The target was the type IV secretion system putative lipoprotein virB7 from Flavobacterium.

Target sequence: MDNIKLYIHLNQKTMKKLILLFSLLVILTACSTSDNEENSKDNFNPPDWIIGSWRSDNGTMYTFRNDDIICTSEGNRVSYKDKVAFLKSGKSTYSITETKTNDSYIAEFKVSNKTTIFSFSKISATKITSNEHLSGNYKKH

Starting sequence of the 66-residue minibinder: MDVVGEVVRRLRRKGWSEEAIEHVARPARAYVKVAYRRNGNRLDERLERRLLNMIMRLVTFFPLTR

All structures and binding outcomes here were computed, and none was measured in an experiment.

## Trial 1: Pro27 to Ile

Versus the starting design, which was the first incumbent, the Pro27 to Ile variant was predicted to be a far weaker binder and was set aside. Pro27, in the binder's second helix, had rested against Phe86, Leu87 and Gly90 of a target helix. The variant could not be placed reliably, leaving no new contacts to examine. Proline often bends a helix, so replacing it may have disturbed the fit in this particular sequence.

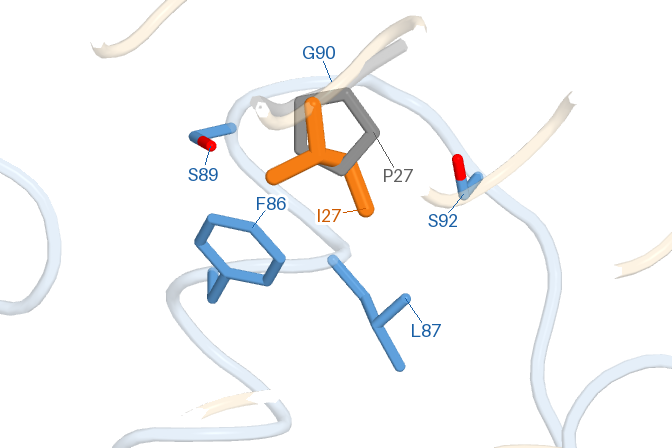
Pro27 to Ile, overlaid on the incumbent's pose, with the old side chain gray, the new one orange and target Phe86, Leu87 and Gly90 blue. Dashes in these pictures mark polar contacts in a single prediction; the text counts only contacts that most of the models share.

## Trial 2: Leu47 to Thr

With Leu47 to Thr in place, the design was expected to bind about as well as the incumbent, which stayed. Neither side chain at this third-helix position touched the target consistently. Elsewhere, binder Thr60 gained a backbone hydrogen bond to target Lys83, while binder Ala20 and Phe61 lost their packing against target Lys114 and Lys83, respectively. These changes may have offset one another.

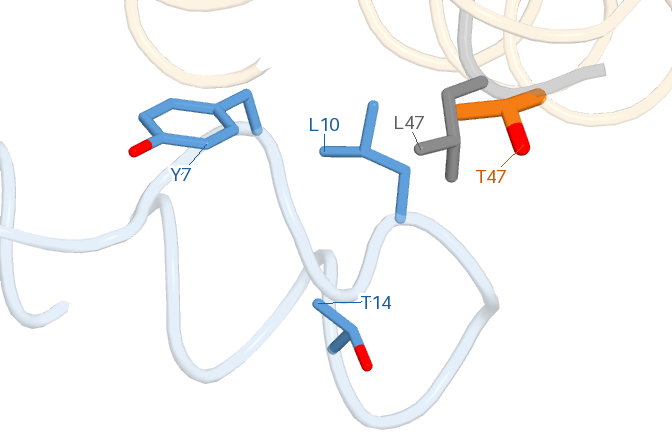
Leu47 to Thr, with target Tyr7, Leu10 and Thr14.

## Trial 3: Trp16 to Phe, Pro27 to Ile and Met54 to His

With Trp16 to Phe, Pro27 to Ile and Met54 to His, predicted binding came out weaker than for the incumbent, and the set was dropped. Binder Trp16, in a loop, had lain against target Lys114, and Pro27 against the target helix, whereas Met54 in the third helix had no lasting contact. No dependable pose emerged, and the loss could not be apportioned among the mutations.

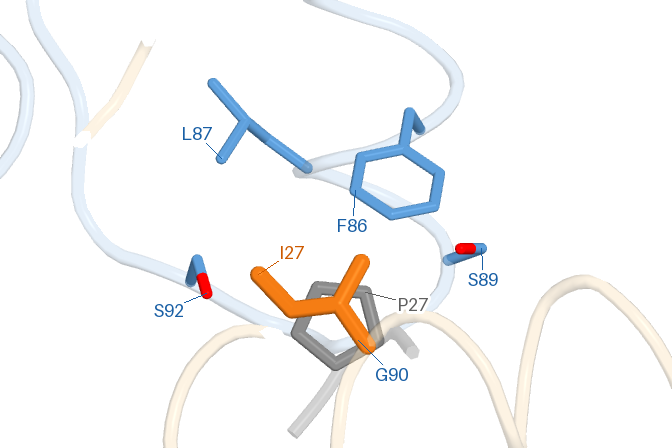
Pro27 to Ile, with target Phe86, Leu87, Ser89, Gly90 and Ser92.

## Trial 4: Leu47 to Gln

Versus the incumbent, the Leu47 to Gln variant was predicted to be the stronger binder and took its place. Where leucine had found no steady partner, Gln47 leaned against target Leu6. Glutamine is flexible and reaches farther than leucine or threonine, which may have let it touch the target while keeping its amide in water.

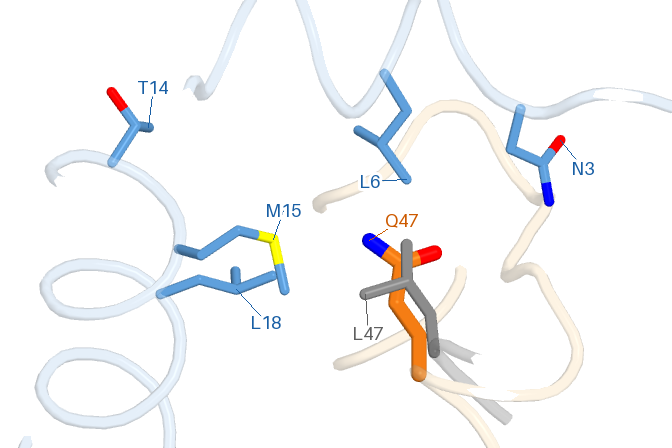
Leu47 to Gln, with target Asn3, Leu6, Thr14, Met15 and Leu18.

## Trial 5: Gln47 to Tyr

With Gln47 to Tyr in place, the design was expected to bind far worse, so glutamine stayed. Gln47 had met target Leu6, but the tyrosine variant had no trustworthy placement. A large, rigid ring may have been harder to accommodate here than any of the smaller side chains.

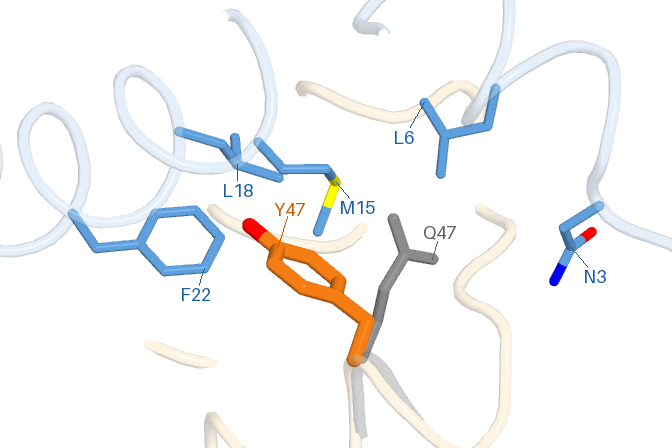
Gln47 to Tyr, overlaid on the incumbent's pose, with target Asn3, Leu6, Met15, Leu18 and Phe22.

## Trial 6: Leu58 to Lys

With Leu58 to Lys, computed binding came out far weaker than for the incumbent, and leucine was retained. From the binder's third helix, Leu58 had nestled against target Asp82 and Phe86 and made a backbone hydrogen bond to target Lys83. The variant's pose was uncertain. Although lysine can pair with aspartate, it probably covered the phenylalanine ring less well and brought a positive charge close to the target's own lysine.

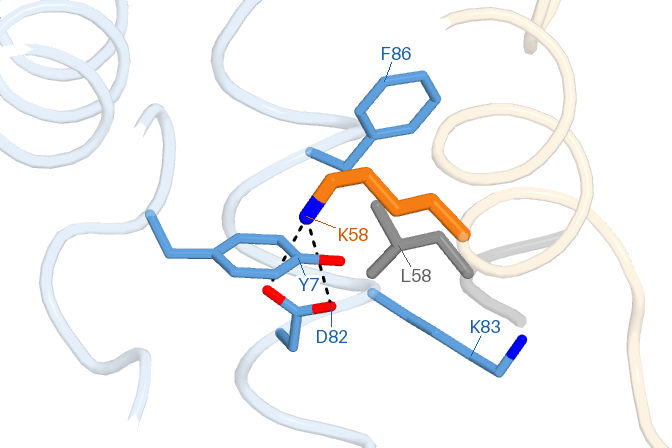
Leu58 to Lys, with target Tyr7, Asp82, Lys83 and Phe86.

## Trial 7: Glu19 to Arg

Versus the incumbent, the Glu19 to Arg variant was predicted to be the weaker binder and was discarded. Both side chains, in the second helix, only grazed target Ser112. The pose shifted, however: binder His23 gained packing against target Ser92, and binder Pro27 lost target Leu87. The charge reversal may therefore have acted through the seating of the whole helix.

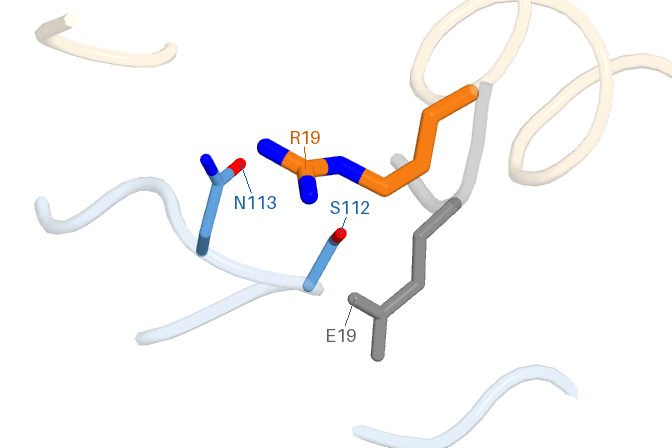
Glu19 to Arg, with target Ser112 and Asn113.

## Trial 8: Leu58 to Trp

With Leu58 to Trp in place, the design was expected to bind far worse, and the incumbent stood. Leucine's fit against target Asp82 and Phe86 gave way to a complex that could not be modelled reliably. Tryptophan is hydrophobic but much bulkier, so this result and the lysine variant together suggested a site selective for both size and nonpolar character.

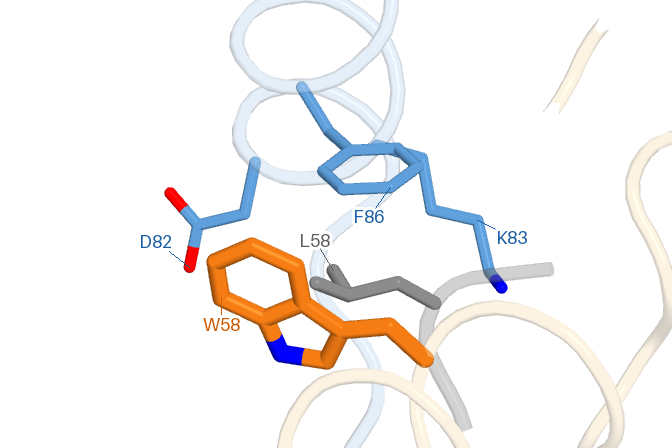
Leu58 to Trp, with target Asp82, Lys83 and Phe86.

## Trial 9: Leu43 to Ser

With Leu43 to Ser, predicted binding came out weaker than for the incumbent, so the mutation was not kept. This binder loop position had no persistent target contact with either side chain. The pose moved, but the contacts did not explain the loss.

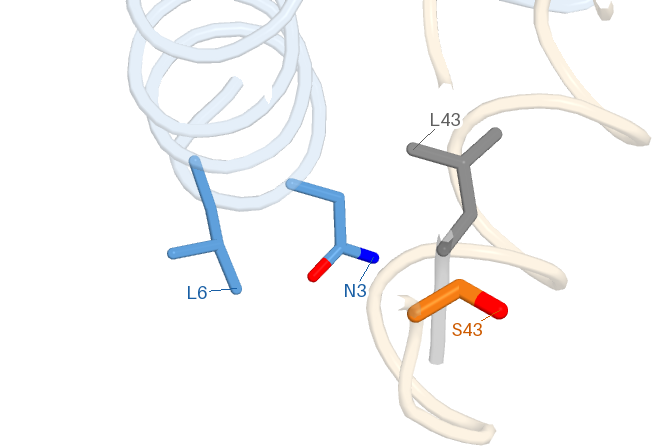
Leu43 to Ser, with target Asn3 and Leu6.

## Trial 10: Val34 to Glu

Versus the incumbent, the Val34 to Glu variant was computed to be the stronger binder, and Glu34 was carried forward with Gln47. Neither valine nor glutamate held a target contact from this second-helix position, but the pose changed. Binder His23 left target Val111, settled against target Thr93 and hydrogen-bonded to its backbone, while binder Pro27 gained target Ser92. The benefit was probably indirect, arising from this repositioning.

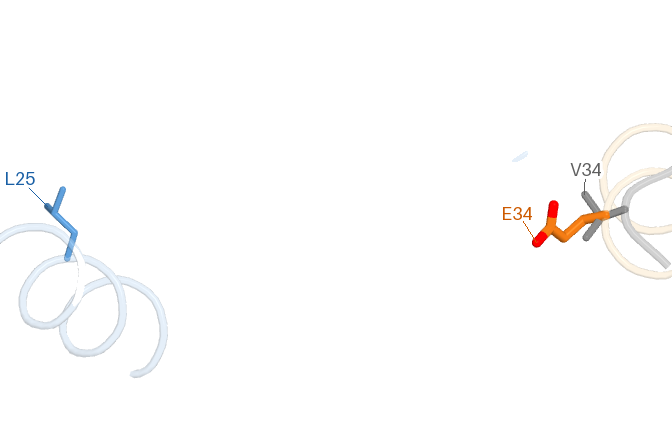
Val34 to Glu, with target Leu25.

## Trial 11: Ala20 to Ile

With Ala20 to Ile in place, the design was expected to bind worse, and alanine remained. Ala20, in the second helix, had only brushed target Ser112 and Asn113, whereas isoleucine pressed against target Lys114. The added contact did not account for the decline, though a larger nonpolar group may have been a poor match for this polar patch.

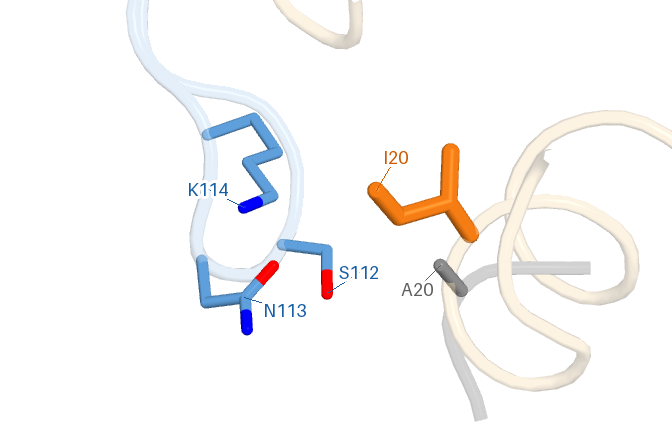
Ala20 to Ile, with target Ser112, Asn113 and Lys114.

## Trial 12: Met54 to His

With Met54 to His alone, predicted binding came out stronger, and the variant became the incumbent. Neither residue made a stable target contact in this comparison. Nearby in the third helix, binder Arg57 gained packing against target Asn76, while binder His23 lost a hydrogen bond to target Thr93. That exchange offered no clear explanation. The result did show that a mutation from a losing combination, here that of trial 3, could be worth testing separately.

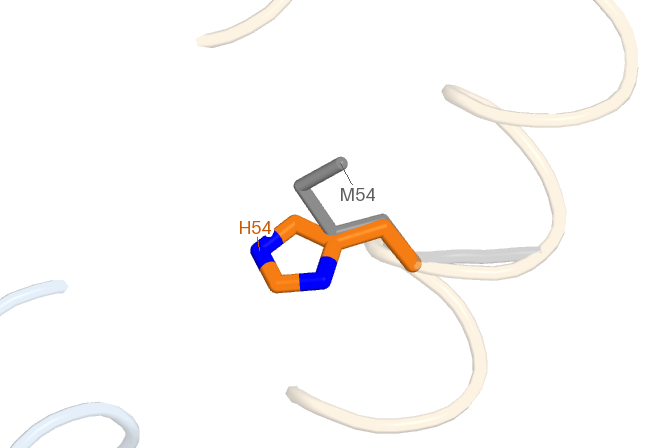
Met54 to His, with the previous binder overlaid on the new pose and no target residue near enough to draw.

## Trial 13: His23 to Glu, Pro27 to Ile and Asp44 to Ser

Versus the incumbent, the variant combining His23 to Glu, Pro27 to Ile and Asp44 to Ser was predicted to be the stronger binder, and all three mutations were kept. Binder His23 had hydrogen-bonded to target Ser92 and Thr93 and touched target Ser112, whereas Glu23 merely skimmed Ser92. Ile27 retained proline's contacts with target Phe86 and Gly90 and added Leu87, a natural partner for a branched nonpolar side chain. Binder loop position 44 had no steady contact before or after.

As the pose shifted, binder Ala30 and Tyr31 met target Ser89, and binder Phe61 met target Asn76. Binder Trp16, Arg57 and Thr60 lost their respective contacts with target Lys114, Asn76 and Lys83. No single mutation could take the credit, but the contrast with trials 1 and 3 suggested that the effect of Ile27 depended on the surrounding sequence.

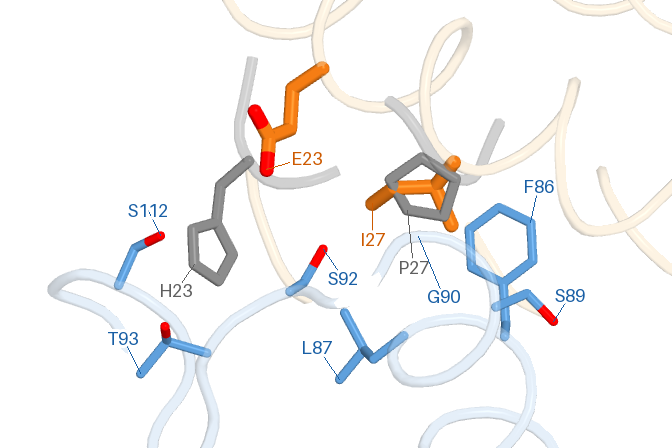
Pro27 to Ile and His23 to Glu, with target Phe86, Leu87, Gly90, Ser92, Thr93 and Ser112.

## Trial 14: Ala28 to Gly

With Ala28 to Gly in place, the design was expected to bind about the same, and the incumbent was retained. The methyl group of Ala28, in the second helix, had touched target Phe86, which glycine scarcely reached. That small contact apparently mattered little, perhaps because larger binder side chains already covered the ring.

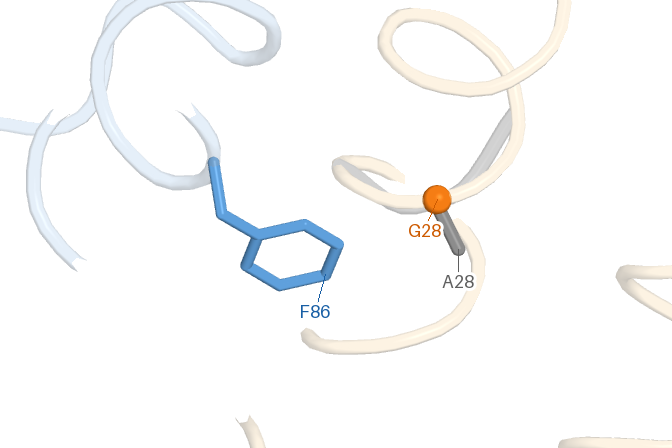
Ala28 to Gly, with target Phe86.

## Trial 15: Leu64 to Ile

With Leu64 to Ile, computed binding came out about equal to that of the incumbent, so leucine stayed. In the binder's C-terminal loop, both isomers lay against target Lys83, Leu87 and Val111. Isoleucine lost target Phe109, and binder Pro63 lost a backbone hydrogen bond to target Lys114. Keeping a similar nonpolar bulk on this largely hydrophobic patch seemed to be enough.

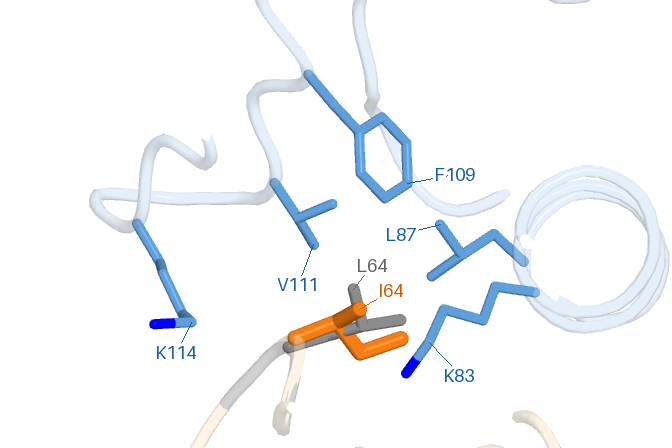
Leu64 to Ile, with target Lys83, Leu87, Phe109, Val111 and Lys114.

## Trial 16: Phe62 to Asn

Versus the incumbent, the Phe62 to Asn variant was predicted to be the stronger binder and replaced it. Phe62, in the same loop, had rested on target His133 and Leu134. Asparagine gave up Leu134, kept His133 and the backbone hydrogen bond to target Lys83, and added hydrogen bonds to target Tyr80, Lys114 and Thr116. Its compact amide, both a donor and an acceptor, probably suited these polar groups better than a phenyl ring had. Neighbouring binder Phe61 also exchanged target Asn76 for Cys71, Tyr80 and His133, which may have contributed.

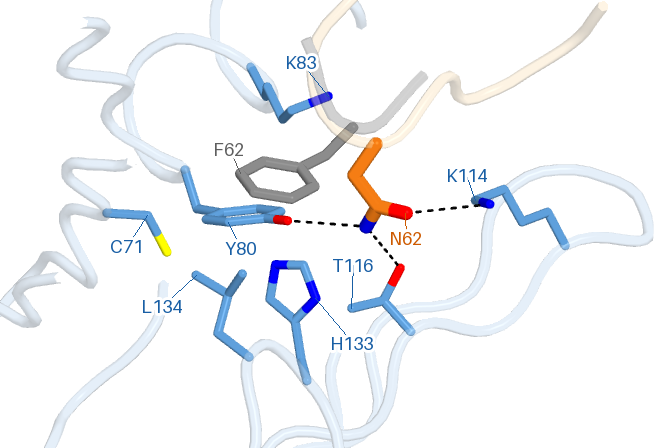
Phe62 to Asn, with target Tyr80, Lys83, Lys114, Thr116, His133 and Leu134.

## Trial 17: Phe61 to Leu

With Phe61 to Leu in place, the design was expected to bind worse, and phenylalanine was kept. From the binder's terminal loop, its ring had spanned target Cys71, Val78, Tyr80 and His133. Leucine preserved the backbone hydrogen bond to target Lys83 but packed only against target Asn76 and Val78. The smaller aliphatic group probably could not replace a flat ring among the target's aromatic side chains.

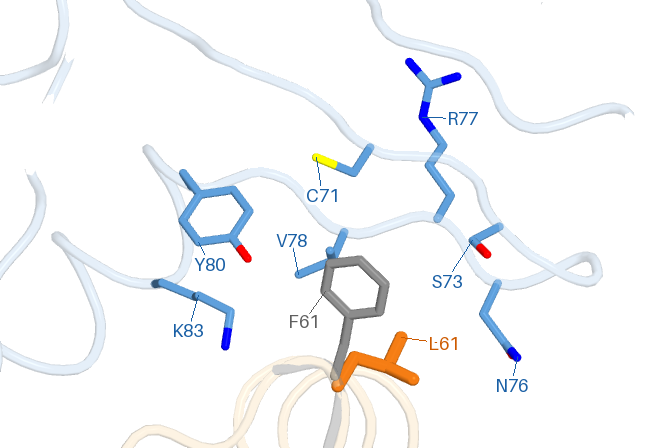
Phe61 to Leu, with target Cys71, Asn76, Val78, Tyr80 and Lys83.

## Trial 18: Ala30 to Ile, Arg57 to Leu and Val59 to Trp

With Ala30 to Ile, Arg57 to Leu and Val59 to Trp, predicted binding came out far weaker than for the incumbent, and none was adopted. Binder Ala30 had sat against target Ser89, Arg57 had lightly touched the target strand from Asn76 to Val78, and Val59 had met target Phe86. The variant found no convincing placement. Crowding by tryptophan near Phe86 was one plausible cause, but no variant tested these mutations separately.

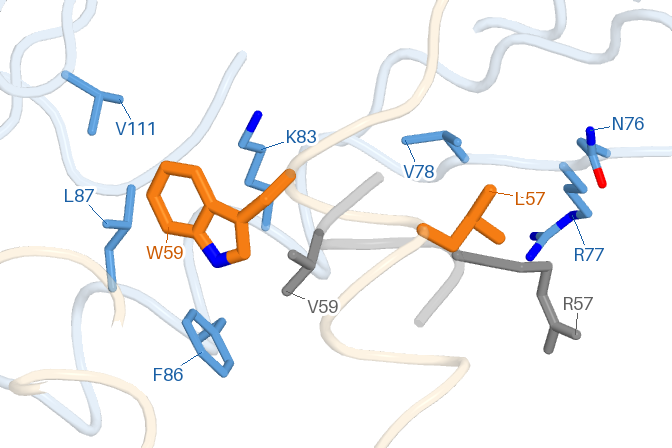
Arg57 to Leu and Val59 to Trp, with target Asn76, Arg77, Val78, Lys83, Phe86 and Leu87.

## Trial 19: Tyr31 to Ile

Versus the incumbent, the Tyr31 to Ile variant was predicted to be a far weaker binder and was rejected. Tyr31, in the second helix, had covered target Phe86 and Ser89, whereas the variant's position on the target was left in doubt. Shorter and lacking a ring, isoleucine probably could not reproduce that broad contact.

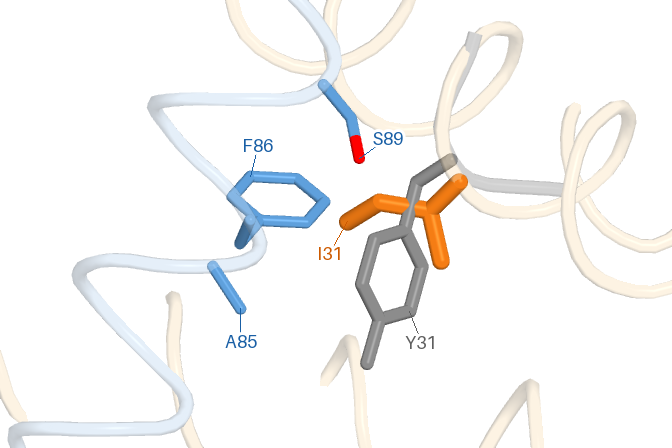
Tyr31 to Ile, overlaid on the incumbent's pose, with target Ala85, Phe86 and Ser89.

## The final design and what the target favored

The best design was the incumbent from trial 16, predicted to bind far better than the start and modelled with a confident interface. It carried His23 to Glu, Pro27 to Ile, Val34 to Glu, Asp44 to Ser, Leu47 to Gln, Met54 to His and Phe62 to Asn.

Final sequence: MDVVGEVVRRLRRKGWSEEAIEEVARIARAYVKEAYRRNGNRLSERQERRLLNHIMRLVTFNPLTR

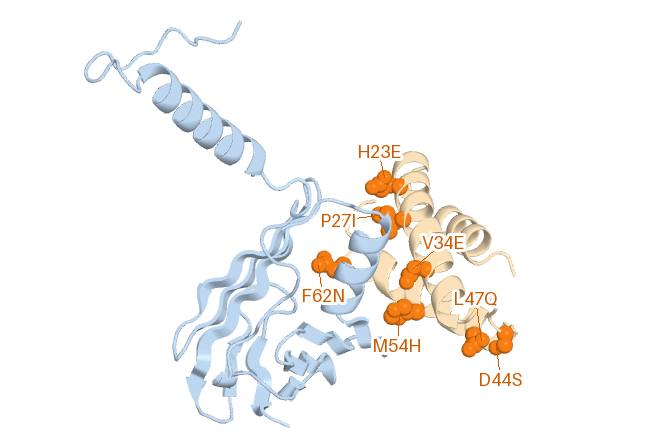
The whole final complex, with the target pale blue, the binder pale orange and side chains that differ from the start as orange spheres.

The predictions favored a close-fitting, mostly nonpolar surface around target Phe86. The binder supplied it through aromatic Tyr31 and the medium-sized aliphatic residues Ile27, Ile55, Leu58 and Val59, although Ile27 was favored only as part of a combination in an already altered sequence. At the rim of the final interface, binder Arg26 hydrogen-bonded to target Ser92 and the Gly90 backbone, while binder Ala30 and His54 touched target Ser89 and Asp82, respectively.

In the binder's terminal loop, the predictions favored an aromatic ring at position 61 against target Cys71, Val78, Tyr80 and His133, and a small hydrogen-bonding side chain at 62 for target Tyr80, Lys114 and Thr116. Either leucine or isoleucine served at 64, beside target Leu87 and Val111. Backbone hydrogen bonds tied binder positions 58, 61 and 62 to target Lys83, and 63 to target Lys114. Away from these patches, binder Glu34 and Gln47 were preferred, as was keeping Glu19 and Leu43.

The predictions argued against a positive charge or a bulky ring at binder position 58, aliphatic replacements for the rings at 31 and 61, tyrosine at 47 and added nonpolar bulk at 20.